A helical minibinder against archaeal ChaB

The starting design is a 77-residue minibinder that lays two helices across its target, the archaeal cation transport regulator ChaB.

Target sequence: MPWNSTEDLPEDIRTNLPSKAQEIFLNAFNSAWTGPCKDKASERDPCAFQRAWDAVKNLYRQEGDNWVSKDSITACPVSYS

Starting design: HHHHHHHLLRFLRAKLRQLIYWFYFLQRYYDYLERRAKNSGDPDNRDNLKMLRRMLERAQRRMEEAMRRIERAIANQ

Computed backbone of the complex, before any changes:
Amino acid sequence: MPWNSTEDLPEDIRTNLPSKAQEIFLNAFNSAWTGPCKDKASERDPCAFQRAWDAVKNLYRQEGDNWVSKDSITACPVSYS
Amino acid sequence: HHHHHHHLLRFLRAKLRQLIYWFYFLQRYYDYLERRAKNSGDPDNRDNLKMLRRMLERAQRRMEEAMRRIERAIANQ
């Protein structure tokens, strides 16, 4: 069942994901659930769940129980040496 | 005093129901990944299973905590 807002997301997601990642998760889940996953029967929820995590993983990575932006971690290339 | 206990128990029971739903939701996702893993040795699948194992462990801990808090709240009636 899709969630209506980030406040409806499970506590695990609300606690461990930053606010922007929660928005990405919610939008990707609902979009998948109403679109590509809609005809998956009993697999509809897990189909959408996988797509939501794929969307989050594109921009964030897991550190322990929490998720951090990849851009802030990978923003330090070898500078001019 | 009675209003305090009613609000706490209602909150804790609602929280436990949400955690149980979340736990079952995660197990359905585990089953889904297992079915798909049988057809590939996908490295993304290993990462997904590792992430999921951590989420299941957290959900179980939180359910145990919620149950303990409910027990204490009932004992304090």

Every structure and binding outcome here is a computed prediction, untested by experiment.

The binder's first helix presents Trp22, Phe25, Leu26 and Tyr29 to target Phe49, while its Arg28 and Arg35 pair with target Asp45 and Glu43, respectively. The second helix sets Met51 and Met55 against target Trp53 and turns Arg54, Arg58 and Arg62 toward an acidic patch formed by target Glu11, Asp12 and Asp65. Each step makes substitutions in the best binder so far, the parent.

The first step is Arg58→His, which is predicted to bind far worse. The arginine spans target Asp12 and Asp65 with salt bridges, whereas the histidine variant cannot be placed reliably on the target. Histidine is shorter and mostly neutral, so it probably lacks both the reach and the charge to link those carboxylates.

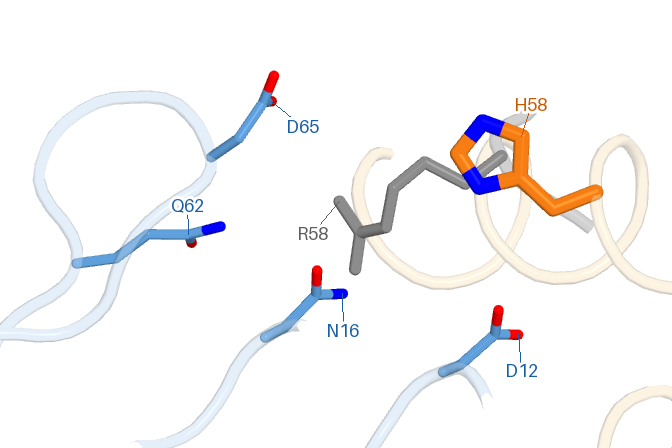
Arg58→His near target Asp12 and Asp65, with the old side chain in gray, the new one in orange and target residues in blue. Only one of the repeated predictions is pictured each time, with dashes for its possible hydrogen bonds; only those that persist from model to model count as bonds in the text.

Asn48→Met is expected to enhance affinity. The asparagine's hydrogen bond to target Lys57 gives way to methionine packing against target Trp53 and Trp67, and a flexible, nonpolar chain plausibly suits those indole rings better than an amide. Binder Tyr29 also gains contact with target Trp53 and a hydrogen bond to Gln50, and the backbone of binder Asp47 bonds to target Gln62, though binder Met55 leaves Trp53. This design becomes the parent.

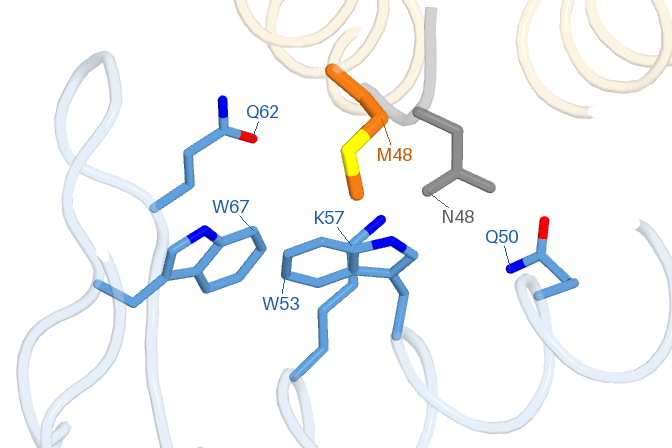
Asn48→Met with target Trp53, Lys57 and Trp67.

With Arg35→Tyr + Arg58→Glu + Arg62→Asn, predicted affinity is much lower. In the parent these arginines form salt bridges to target Glu43 and the acidic patch; without them, no dependable binding mode emerges. Removing so much positive charge while putting a carboxylate beside target Asp12 and Asp65 is a likely cause, but the blame cannot be divided among the substitutions.

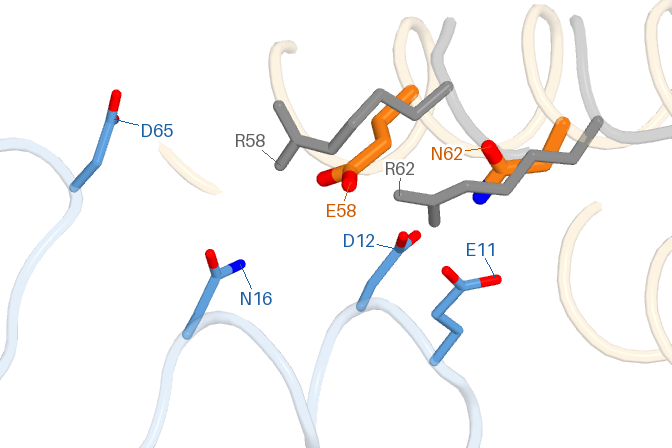
Arg58→Glu and Arg62→Asn with target Glu11, Asp12 and Asp65.

Next comes Trp22→Tyr, and the modelled interface deteriorates. Tryptophan lies against target Pro10, Ile13 and Phe49 and hydrogen-bonds to Asp12, while tyrosine keeps only Pro10. The smaller ring seems to cover this surface less well, and binder Tyr29 also loses its hydrogen bond to target Gln50.

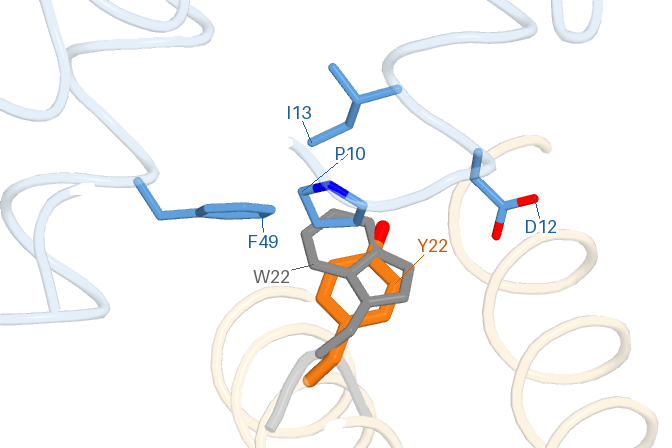
Trp22→Tyr beside target Pro10, Asp12, Ile13 and Phe49.

Arg58→Ile is expected to reduce affinity sharply. In place of the parent's salt bridges to target Asp12 and Asp65 there is only an uncertain placement of the binder. A branched hydrocarbon presumably has little to offer these charged residues.

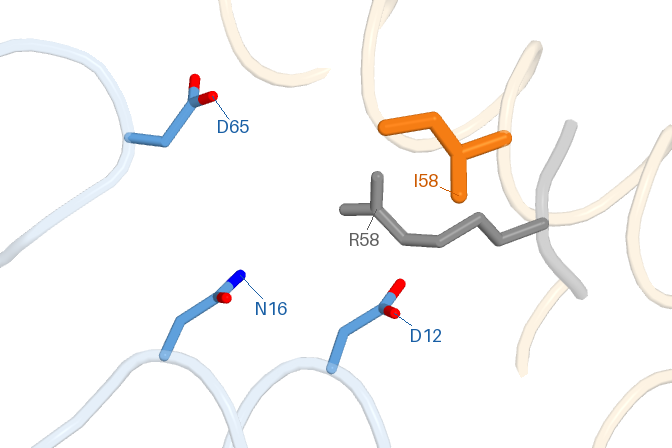
Arg58→Ile with target Asp12, Asn16 and Asp65.

At the same position, Arg58→Val is predicted to bind worse. Valine only grazes target Asp12 and replaces neither salt bridge, which again suggests a need for a long, positive side chain. The contacts do not explain why it costs less than isoleucine.

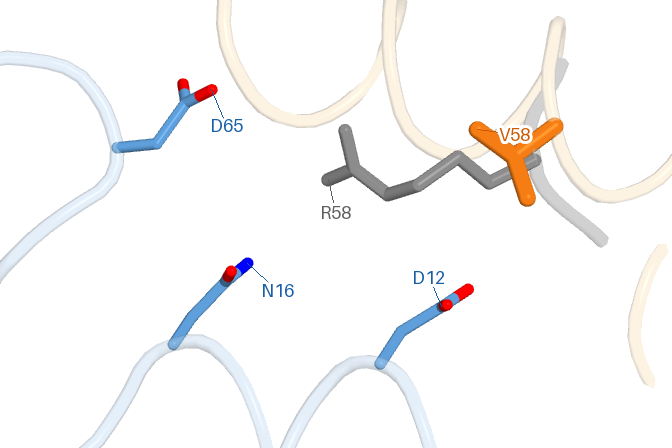
Arg58→Val with target Asp12, Asn16 and Asp65.

The combination Arg35→Asn + Met48→Gln + Arg62→Val gives far lower predicted affinity. It removes arginines that paired with target Glu43, Glu11 and Asp12, and puts a polar amide where methionine met target Trp53 and Trp67. Any of these could matter, and the resulting complex is too uncertain to read new contacts from. The parent still carries only Asn48→Met.

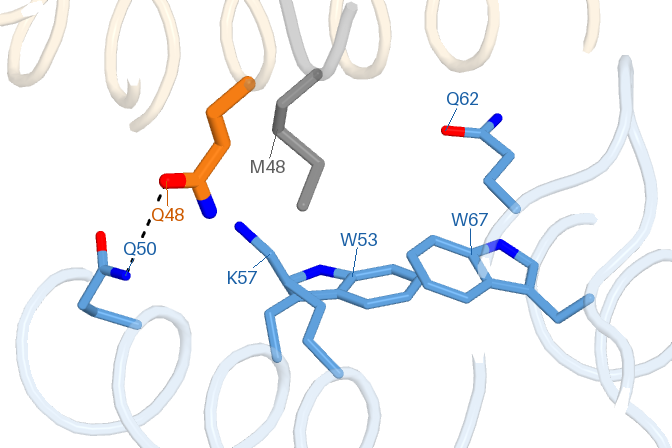
Met48→Gln near target Trp53, Gln62 and Trp67.

On the first helix, Trp22→Tyr + Phe25→Leu + Tyr29→Phe is predicted to bind better. Binder Tyr22 again holds only target Pro10. Binder Leu25 keeps target Trp3, Asp45 and Phe49 but loses the target's Phe29. The binder's own Phe29 stays against target Phe49, Gln50 and Trp53, giving up Pro46 and the hydrogen bond to Gln50.

Since each new residue does less locally, the benefit may lie in how the helices settle. Binder Tyr21 gains a hydrogen bond to target Asp45, binder Arg28 switches from Asp45 to target Glu43, and binder Met55 returns to target Trp53. No single substitution can be credited, and Trp22→Tyr was unfavorable alone. All three pass into the new parent.

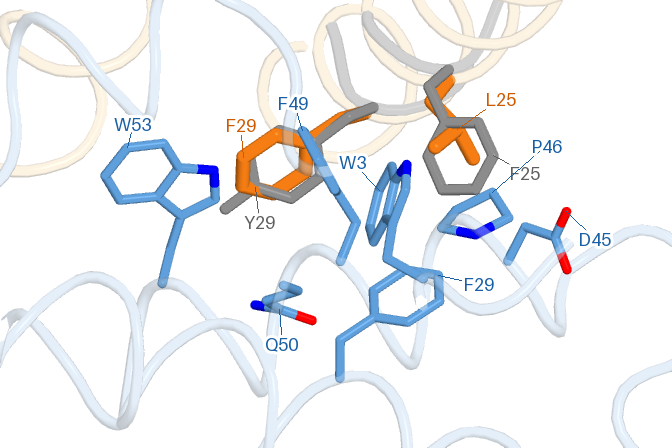
Tyr29→Phe and Phe25→Leu among target Trp3, Asp45, Phe49, Gln50 and Trp53.

With Tyr21→Ala, the modelled interface deteriorates severely. Tyrosine rests against target Trp3 and hydrogen-bonds to Asp45, while alanine makes no lasting contact, and binder Arg28 loses its salt bridge to target Glu43. A ring tipped with a hydroxyl appears well matched to this spot, where an aromatic and an acidic residue sit together.

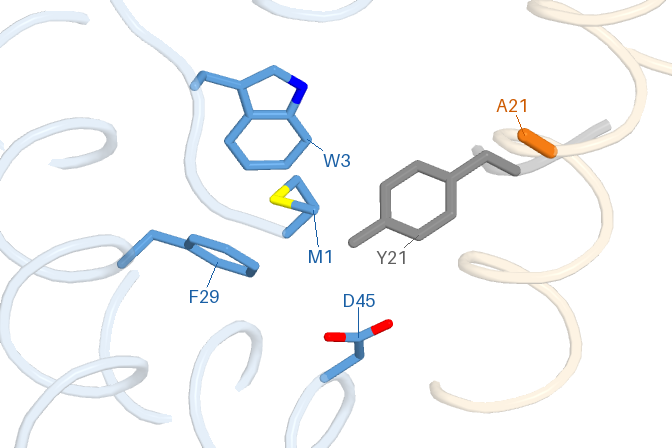
Tyr21→Ala beside target Trp3 and Asp45.

Arg62→Ile lowers predicted affinity. The arginine runs along target Glu11 and pairs with both Glu11 and Asp12, whereas isoleucine finds no stable partner. With other contacts unchanged, lost charge pairing is the simplest reading.

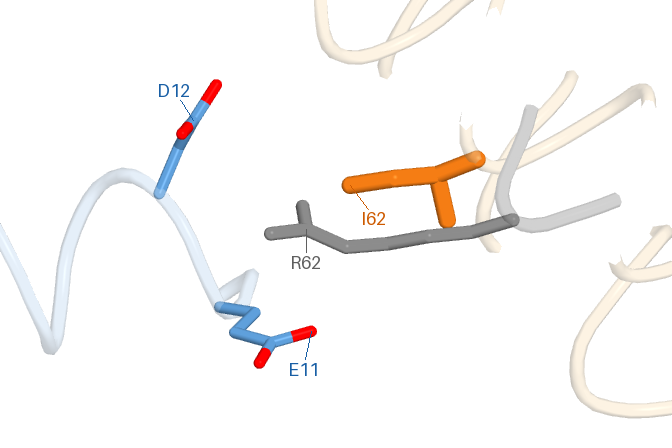
Arg62→Ile with target Glu11 and Asp12.

Asp47→His is predicted to bind much worse. The backbone hydrogen bond to target Gln62 dwindles to a glancing contact, and binder Arg35 replaces Arg28 as the partner of target Glu43. Because the lost bond belongs to the main chain, the side chain probably acts indirectly, perhaps by affecting how this part of the helix sits.

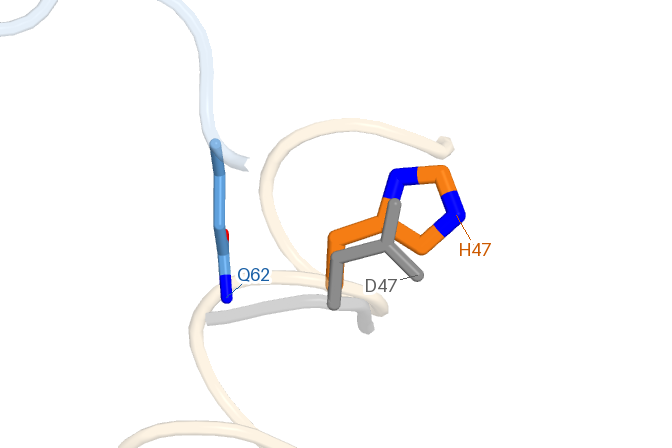
Asp47→His next to target Gln62.

Tyr22→Glu + Asp47→Glu + Arg62→Ser is expected to reduce affinity greatly. Binder Glu22 keeps target Pro10 and adds a hydrogen bond to the backbone of Glu11, but binder Glu47 and Ser62 disengage, giving up target Gln62 and the salt bridges to Glu11 and Asp12. Binder Tyr21 also loses its hydrogen bond to target Asp45. A more negative binder facing an acidic surface is plausibly part of the trouble, though the individual effects cannot be separated.

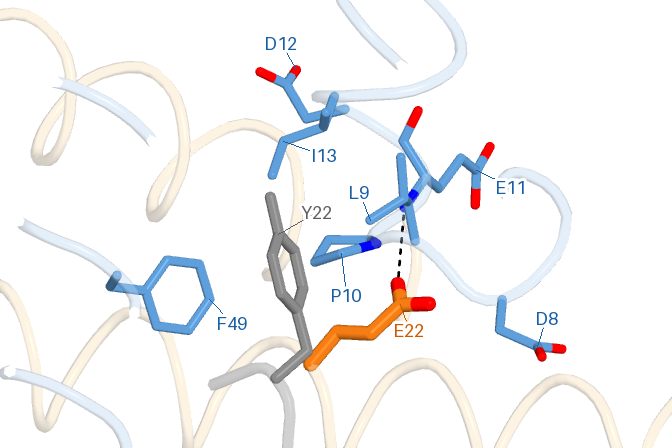
Tyr22→Glu near target Pro10, Glu11 and Asp12.

After Leu33→Ser, predicted affinity is lower. Leucine has no persistent contact with the target, and serine merely brushes target Gln50. Elsewhere, binder Met55 leaves target Trp53 and binder Arg28 loses target Glu43, although binder Arg36 picks up Gln50. The leucine may support the interface from within the binder, through helix stability or packing.

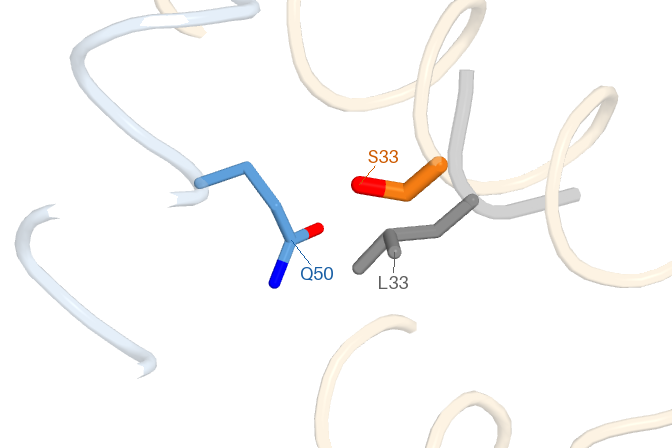
Leu33→Ser with target Gln50.

With Ala66→Thr, on the second helix, the modelled interface improves. Neither residue makes sustained contact with the target, so the contacts do not account for the gain. The threonine is kept in the new parent.

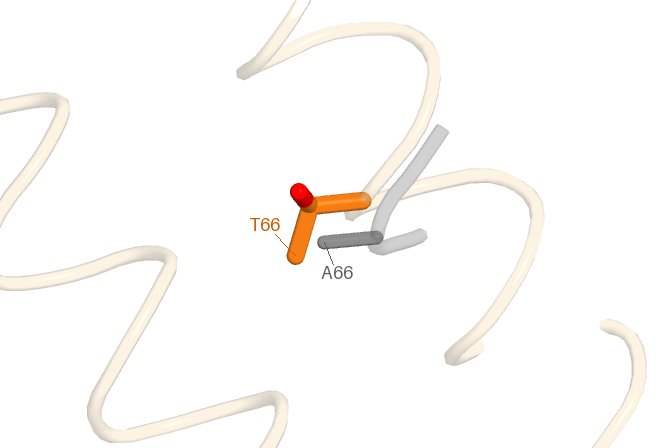
Ala66→Thr, with no target residue near enough to draw.

Glu64→Ala leaves predicted affinity essentially unchanged. Neither glutamate nor alanine engages the target from this second-helix position, which may be why removing the charge matters little. The parent keeps Glu64.

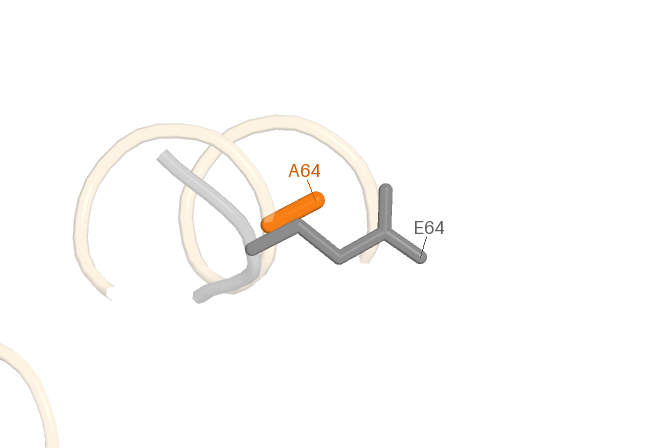
Glu64→Ala, with no target residue close enough to show.

Ala73→Val is predicted to bind about as well as the parent. Both residues lie outside the interface, and although binder Tyr22 loses a contact that it makes with target Phe49 in this parent, there is no evident cost. The substitution is not carried forward.

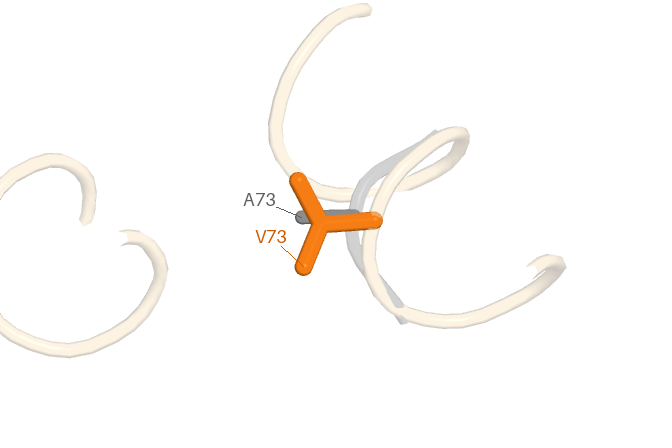
Ala73→Val, with no target residue within drawing range.

The best design overall therefore carries Trp22→Tyr + Phe25→Leu + Tyr29→Phe + Asn48→Met + Ala66→Thr. It is predicted to bind far better than the start, and its interface is modelled with confidence.

Final design: HHHHHHHLLRFLRAKLRQLIYYFYLLQRFYDYLERRAKNSGDPDNRDMLKMLRRMLERAQRRMEETMRRIERAIANQ

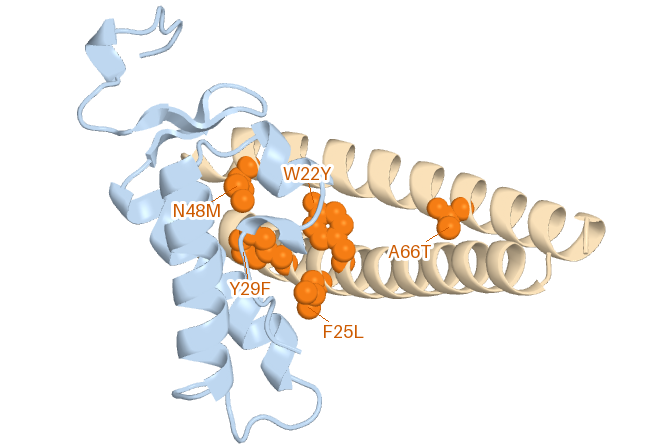
The whole final complex, with the target in pale blue, the binder in pale orange and side chains that differ from the start as orange spheres.

The predictions favor a binder that covers ChaB's aromatic residues with nonpolar side chains and meets its acidic ones with arginine. Binder Leu25, Leu26 and Phe29 gather on target Phe49, while binder Met48, Met51 and Met55 cover target Trp53, the first two also reaching Trp67. At binder position 48, methionine is preferred to asparagine; Tyr22, Leu25 and Phe29 are supported only as a set. The target's acidic patch calls for long, positive side chains, above all binder Arg58 and also Arg62, with the untested Arg54 alongside.

The models also favor keeping binder Tyr21 against target Trp3 and Asp45, and binder Asp47 with its backbone bonded to target Gln62. Binder Leu33 and Thr66 are preferred despite lacking steady contact with the target, whereas the substitutions tried at positions 64 and 73 make little difference. The changes to avoid are stripping positive charge from opposite the acidic patch, truncating binder Tyr21, replacing Asp47, and shrinking Trp22 on its own.